# Fitting a minibinder to a Microbacterium DUF3168 protein

The starting design is a 93-residue helical minibinder that lays its second helix against a helix of its target, a DUF3168 domain-containing protein from Microbacterium. Every structure and binding outcome described here comes from computation, not from experiment.

Target sequence: MSTETVREYIVNQIAPRLPTDWKVEPGIPTLGTLSKPVLWVEYTAFEPFAEAPLSKIKASADLCIATNKTDVRKGEDEADESVAELYEAVIVSNTFYSITARKAVFNDAYVGWRMSIEVITTNPAASPAPATEE

Starting binder: GESYEEKVERARRKFKREVYKALEAAKDNGKLTDEVIVEIAKRKLAKFIAKVAIIGNGDLDLTPEAVNKVLESLSPEELVKIAKDIMKDLEKQ

The two are predicted to dock like this:
């Protein structure tokens, strides 16, 4: 059984609730010509969770959503719709502690939003190994 | 040019259309129960609340607790009524 990465965990919590026409990238994409919205995750911080620092971590990440629009006026309306859609998926998952978002432009071209989130998850390096130490 | 009130009204119309479309899809699948209606209404209200916040503030800074508290303050009966009123209004168009 493979261990789920923090990035995979975050995506798996929200992706089922996202519009099916969004492209979800595992990390920062090479943004060429976009035909549909693109979502990706950027880690911003990892730190021990104060209550259980070795078994749990607090991961901070940005959920980045870029529209396929370079026209600021058309792109802004589509971006606002996209971040509202992302917010629906994030809040319904009931997993994340902090949710803030601000407007962004990606690759000096594509209008979108950057949503900062925090989540408590299991530290992969601290995973129990009971079969080897008993 | 679009005013704050015009943006909110446009968002409200889109909210109603999205509820209607989701309810029609559930009806077509033979699964339009009160429980499904409540779920659809809550999800689309959360999105609508976010859009209104964006329109008013230009950013999104709503705590999950505050939004969920609003959603949980509505009874299942109130949510079903909201959804059924939307269906009635849009079926006339």
């Amino acid at each position: 059984m493979s261990t789920e990465t923090v990035r995979e965990y975050i995506v798996n919590q929200i992706a089922p609730r996202l519009p099916t026409d969004w492209k979800v990238e595992p990390g920062i994409p090479t943004l060429g010509t976009l035909s549909k919205p693109v979502l990706w995750v950027e880690y911003t911080a990892f730190e021990p969770f104060a209550e259980a620092p070795l078994s749990k971590i607090k991961a901070s990440a940005d959920l980045c959503i870029a529209t396929n629009k370079t026209d600021v006026r058309k792109g802004e309306d589509e971006a606002d719709e996209s971040v509202a859609e992302l917010y629906e998926a994030v809040i319904v998952s009931n997993t994340f502690y902090s949710i803030t978002a601000r407007k962004a432009v990606f690759n000096d071209a594509y209008v979108g939003w950057r949503m900062s989130i925090e989540v408590i998850t299991t530290n992969p390096a601290a995973s129990p190994a009971p079969a080897t130490e008993e | 040019g679009e005013s704050y009130e015009e943006k909110v009204e446009r968002a409200r119309r889109k909210f109603k259309r999205e509820v209607y479309k989701a309810l029609e899809a559930a009806k077509d699948n033979g699964k339009l129960t009160d429980e499904v209606i409540v779920e659809i209404a809550k999800r689309k209200l959360a999105k609508f609340i976010a859009k209104v916040a964006i329109i008013g503030n230009g950013d999104l800074d709503l705590t999950p607790e505050a939004v969920n508290k609003v959603l949980e303050s509505l009874s299942p009966e109130e949510l079903v009524k909201i959804a059924k009123d939307i269906m009635k209004d849009l079926e006339k168009q």

One part of the interface is charged: binder K14, R43, K44, K47 and K51 form salt bridges along a row of target glutamates, E81, E85 and E88. The other is largely hydrophobic. There, a binder loop carrying L60, D61 and L62 lies by target Y87 and a neighboring strand, while P64 and V67 of the binder's third helix cover target I91.

Each variant is built on the working design, the best one so far, and compared with it.

## The loop and the glutamate row

The first variant combines K14N, L62I and P64R, and it is a poorer predicted binder. N14 gives up the salt bridge to target E81, and I62 loses a backbone hydrogen bond and most of its packing with target Y87. R64 adds hydrogen bonds to target N94 and the backbone of I91 and F96, apparently too little to compensate.

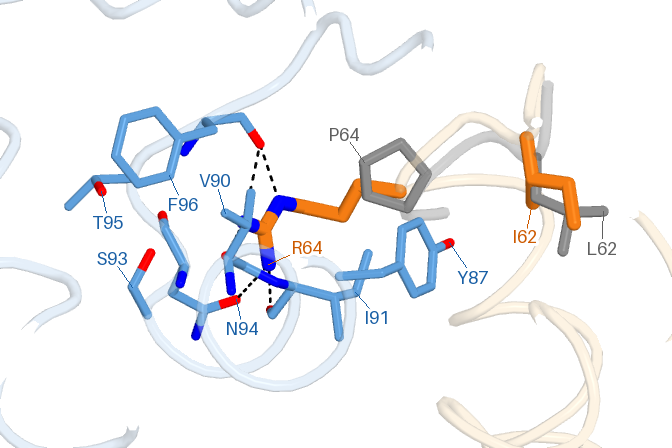
P64R and L62I near target Y87, I91, N94 and F96, with old side chains gray, new ones orange and target residues blue. Dashes in these pictures mark polar contacts in a single prediction; a bond that most other predictions lack is treated as absent in the text.

Pairing L60G with L62K brings a large predicted loss. The original leucines both rest against target Y87, and L60 also shares a backbone hydrogen bond with target A101. The variant cannot be placed reliably, plausibly because a glycine and a charged lysine strip the loop of its hydrophobic surface.

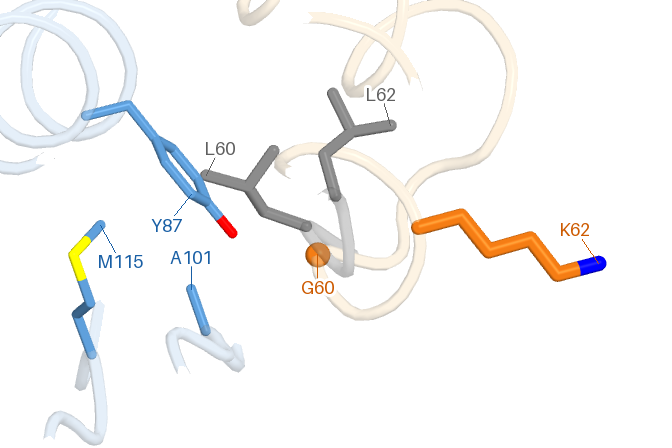
L60G and L62K beside target Y87, A101 and M115.

With L60F and D61V, predicted binding is sharply reduced, and no dependable binding arrangement emerges. Phenylalanine may be too bulky for the space by target Y87 and A101, or valine may suit the loop poorly where D61 meets target T100.

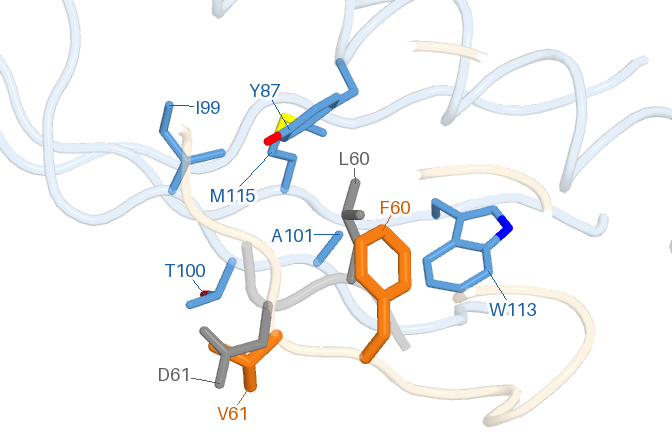
L60F and D61V with target Y87, T100, A101 and W113.

K47Q, in the second helix, is predicted to bind far worse. The lysine bridges target E81 and E85 and lies against A84 and E88, whereas the glutamine variant has no clear placement. Glutamine may be unable to replace that combination of polar contact and packing.

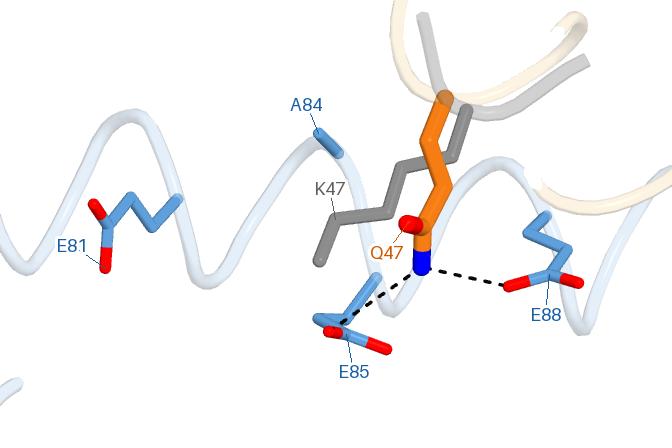
K47Q facing target E81, A84, E85 and E88.

Back in the loop, L60I gives a better predicted binder. Isoleucine keeps the packing on target Y87 and A101 and the backbone hydrogen bond to A101, and it also reaches target V83. Branching closer to the backbone seems to fit this hydrophobic patch more snugly. L60I joins the working design.

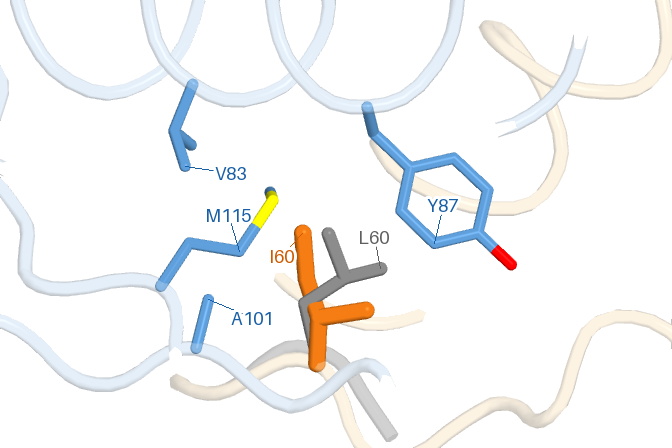
L60I among target V83, Y87, A101 and M115.

K44E together with D61Y is predicted to destabilize the complex severely. Binder K44 had paired with target E88, and D61 had touched target T100, but now the binder's position is uncertain. Repulsion between E44 and target E88 is a reasonable suspect, although the tyrosine could also contribute.

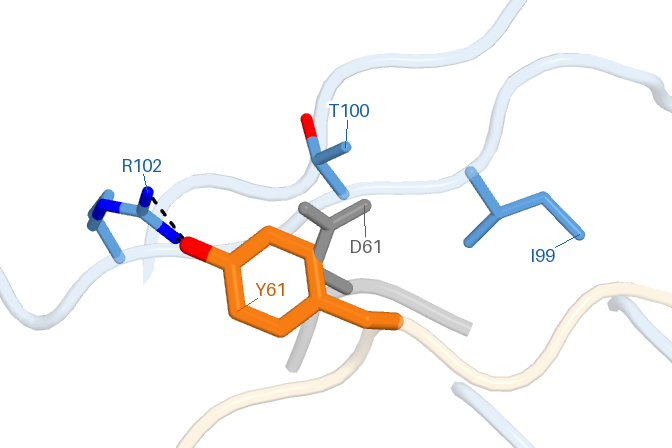
D61Y next to target I99, T100 and R102.

K14Q, in the first helix, leaves predicted binding essentially unchanged. The salt bridge to target E81 becomes a hydrogen bond, and binder P64 picks up a contact with target Y97. A neutral polar partner for E81 appears adequate here, but the working design keeps K14.

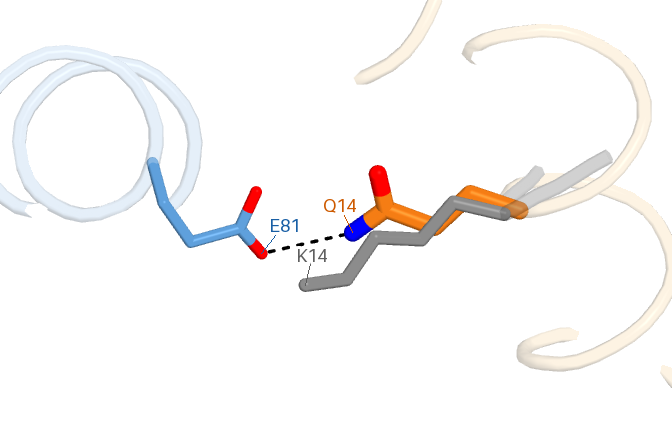
K14Q opposite target E81.

The variant with R43F and K47H is a much poorer predicted binder. It removes an arginine that lies against target E88 and V92, along with the lysine that bridges E81 and E85, and it yields no trustworthy structure for the complex. Losing both flexible, basic side chains may be more than this acidic surface tolerates.

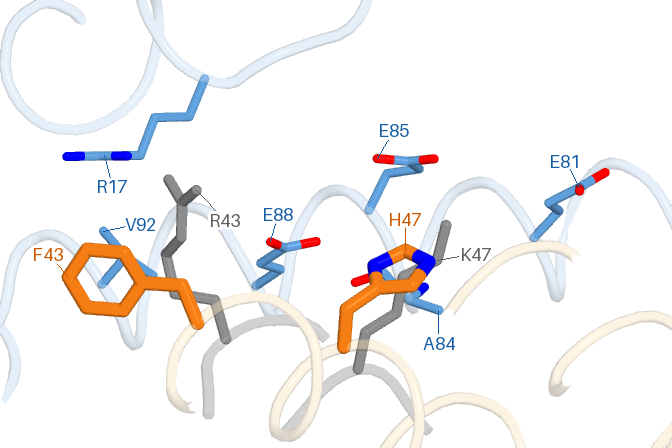
R43F and K47H along target E81, E85, E88 and V92.

Predicted binding is improved by V52L with D61N. Position 52, in the second helix, makes no lasting target contact before or after, and N61 only grazes target I99 and T100, where D61 had packed against T100. The contacts do not explain the gain. Both mutations are carried forward.

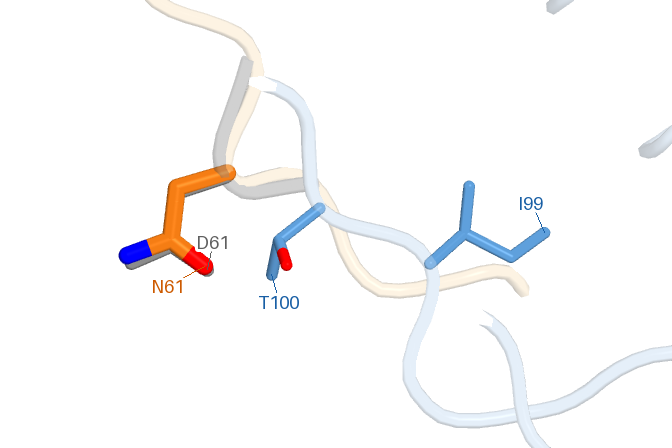
D61N beside target I99 and T100.

## The second helix and its neighbors

Combining K14R, K47I and D59W produces a large predicted loss, with no settled position on the target. Isoleucine cannot reproduce K47's salt bridges to target E81 and E85, and tryptophan adds bulk where the loop's D59 only brushed target A101 and W113. The mutations' separate effects are unresolved.

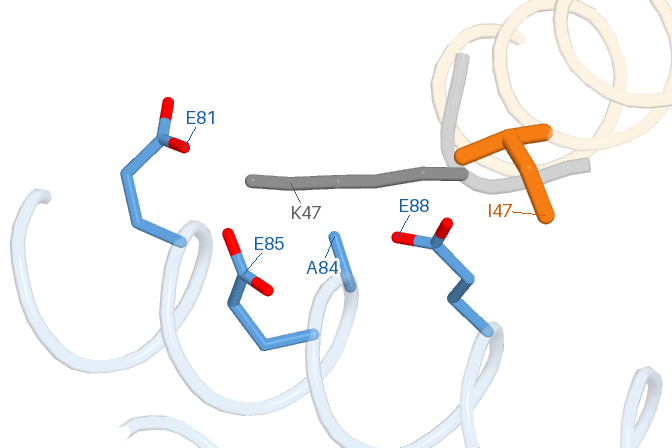
K47I facing target E81, A84, E85 and E88.

A variant carrying K14Q, R43V and K47R is predicted to bind far worse. R47 forms salt bridges with target E81, E85 and E88, but Q14 is left with a hydrogen bond to E81, and V43 keeps its packing while losing the salt bridge to E88. Binder L62 also loses its backbone hydrogen bond to target Y87. These losses may outweigh the arginine's contacts, though they hardly explain so large a drop.

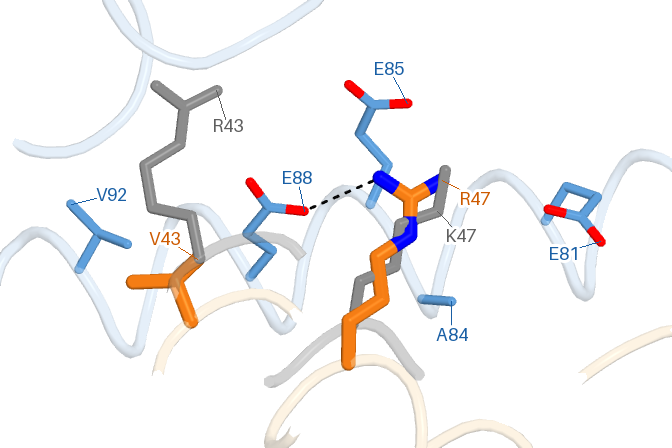
R43V and K47R along target E81, E85, E88 and V92.

K44Y, A46W and D59I together greatly reduce predicted binding, and the binder's placement becomes unreliable. Tyrosine cannot keep K44's salt bridge to target E88. Binder A46 sits just within reach of target Y87 and I91, so a tryptophan there may crowd the helices apart.

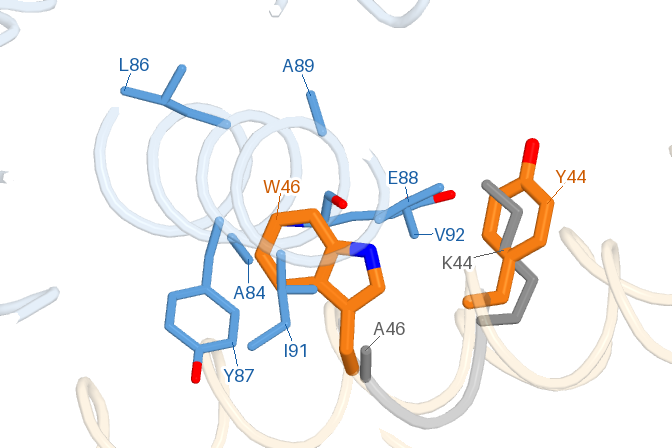
A46W and K44Y, laid onto the earlier design's pose, near target Y87, E88, I91 and V92.

The combination of K44L, A46Q and K47R is predicted to destabilize the complex strongly. Again no convincing arrangement is found. Like the previous variant, it removes the charge at 44 and enlarges residue 46, which casts suspicion on those changes without isolating either.

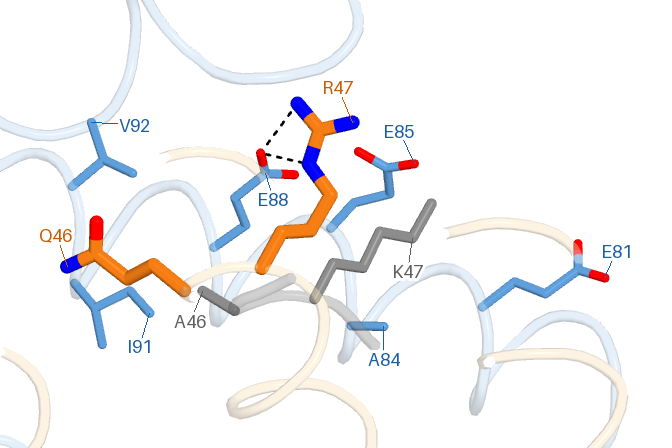
A46Q and K47R near target E81, E85, E88 and I91.

## Where the loop meets the third helix

L62F makes a poorer predicted binder. Phenylalanine still leans on target Y87, but the backbone hydrogen bond to it disappears. Binder I60 also loses contact with target V83, and binder V67 with Y87, suggesting that the larger ring disturbs its neighbors' packing.

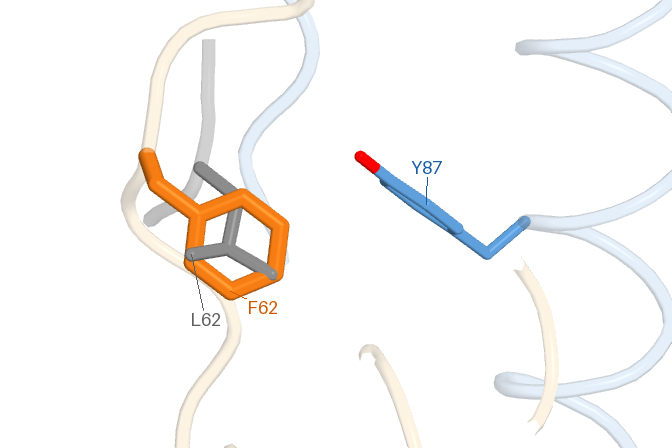
L62F against target Y87.

Introducing G56A, N68R and E91A into the binder yields a predicted gain. Where N68 only skimmed target I91 and N94, R68 packs against I91 and hydrogen-bonds to the backbone of I91, S93 and F96. Arginine's reach and hydrogen-bond donors suit the carbonyls typically exposed where a helix ends.

Binder P64 shifts its contact from target I91 to S98, while R43's contact with target V92 and L62's hydrogen bond to target Y87 drop away. Binder positions 56 and 91 make no steady contact before or after, so R68 is the likeliest contributor. All three mutations enter the working design.

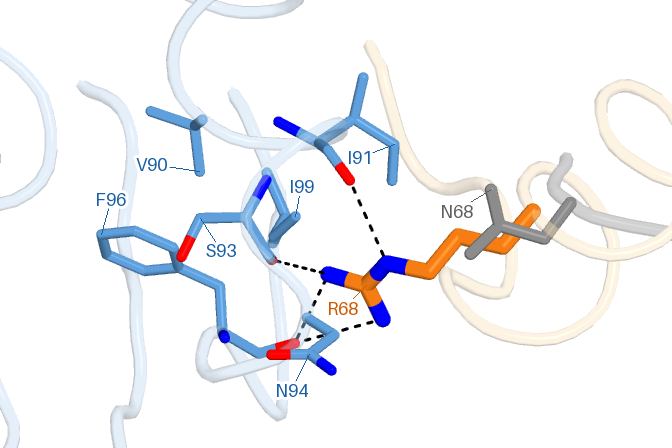
N68R by target I91, S93, N94 and F96.

R68T is predicted to bind worse. The short threonine loses the arginine's hydrogen bonds and packing, and binder V67 parts from target I91. Some earlier contacts return, including L62's hydrogen bond to target Y87, without making up the difference. This single change supports a direct role for R68, which stays.

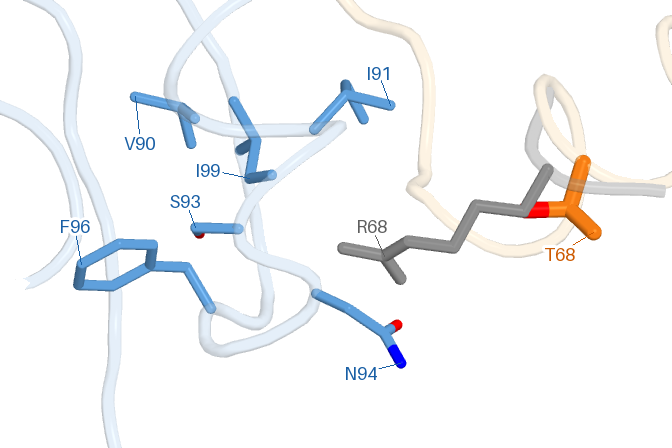
R68T by target I91, S93, N94 and F96.

## Around target E81

With K51H, in the second helix, predicted binding is about the same. Histidine trades the salt bridge to target E81 for a hydrogen bond and still rests on target A84, so a full charge seems dispensable here. The working design retains K51.

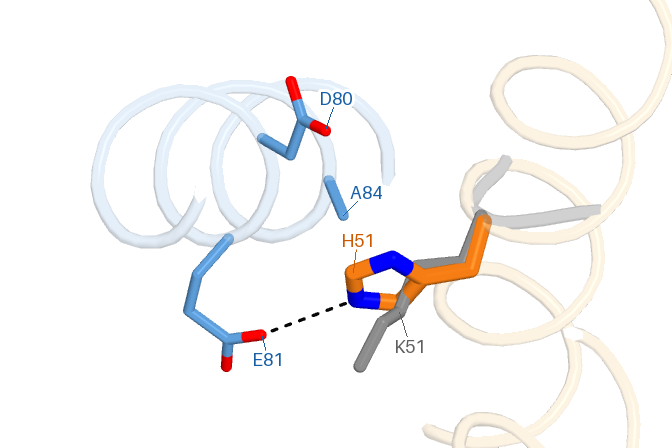
K51H near target D80, E81 and A84.

K14R brings neither a clear predicted gain nor a loss. Arginine preserves the salt bridge to target E81 and adds some packing against it, apparently doing much the same job as lysine. The mutation is not kept.

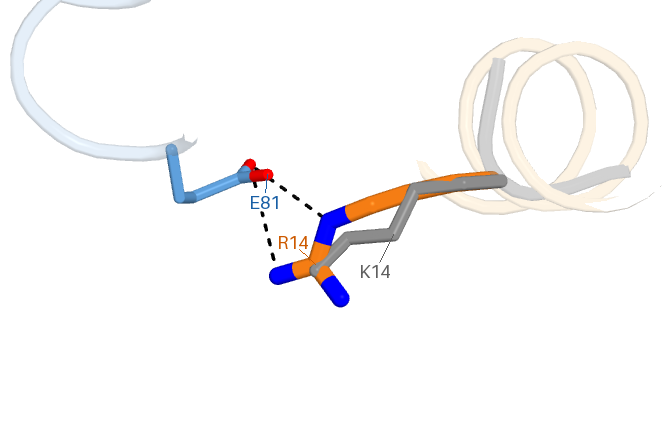
K14R opposite target E81.

K47Y leaves predicted binding roughly level. The salt bridges to target E81 and E85 go, but tyrosine hydrogen-bonds to E81 and lies against A84 and E85. Binder K44 gains packing on target E88, and binder E18 no longer sits near the like charge of E81. Position 47 therefore seems not to require a positive charge in this design. Tyrosine may pack better than glutamine did, or the mutations adopted since may make the interface more forgiving. K47 is retained.

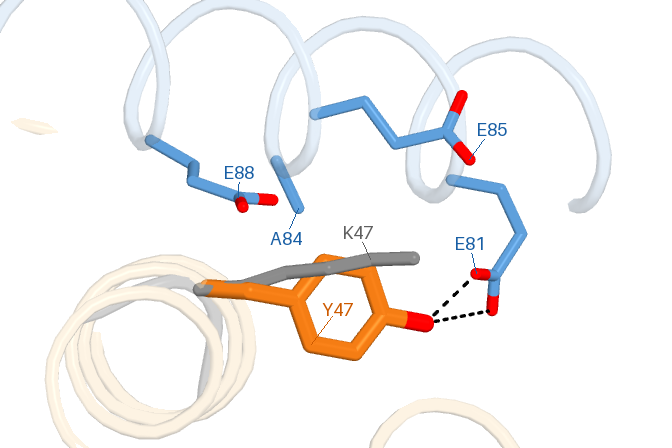
K47Y facing target E81, A84, E85 and E88.

## The whole interface

The best design overall carries V52L, G56A, L60I, D61N, N68R and E91A. It is predicted to bind far better than the starting design, and its interface is modelled with confidence.

Final binder: GESYEEKVERARRKFKREVYKALEAAKDNGKLTDEVIVEIAKRKLAKFIAKLAIIANGDINLTPEAVRKVLESLSPEELVKIAKDIMKDLAKQ

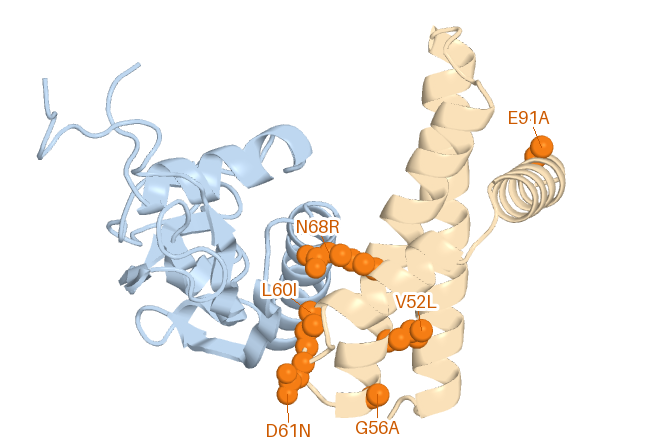
The final complex, with the target pale blue, the binder pale orange and side chains that differ from the start as orange spheres.

The predictions favor a basic binder face along target E81, E85 and E88, supplied by K14, R43, K44, K47 and K51. Taken singly, glutamine or arginine at 14, histidine at 51 and tyrosine at 47 are tolerated, each keeping a polar contact with E81. Position 47 still calls for caution: glutamine alone brings a large predicted loss, as do the combinations containing histidine, isoleucine or arginine. Every variant that removes the charge at 43 or 44 also fares badly, though always alongside other mutations.

Around target V83, Y87 and A101, the predictions favor medium-sized aliphatic side chains, with isoleucine at binder position 60 and leucine at 62. Binder A50, I54, P64 and V67 supply the surrounding packing. Phenylalanine at 62 is best avoided. On the weaker evidence of combined mutations, so are glycine or phenylalanine at 60, lysine at 62, hydrophobic replacements at 59 or 61, and larger residues at 46.

At the end of the target helix, the predictions favor a long hydrogen-bond donor: arginine at binder position 68, reaching the backbone of target I91, S93 and F96.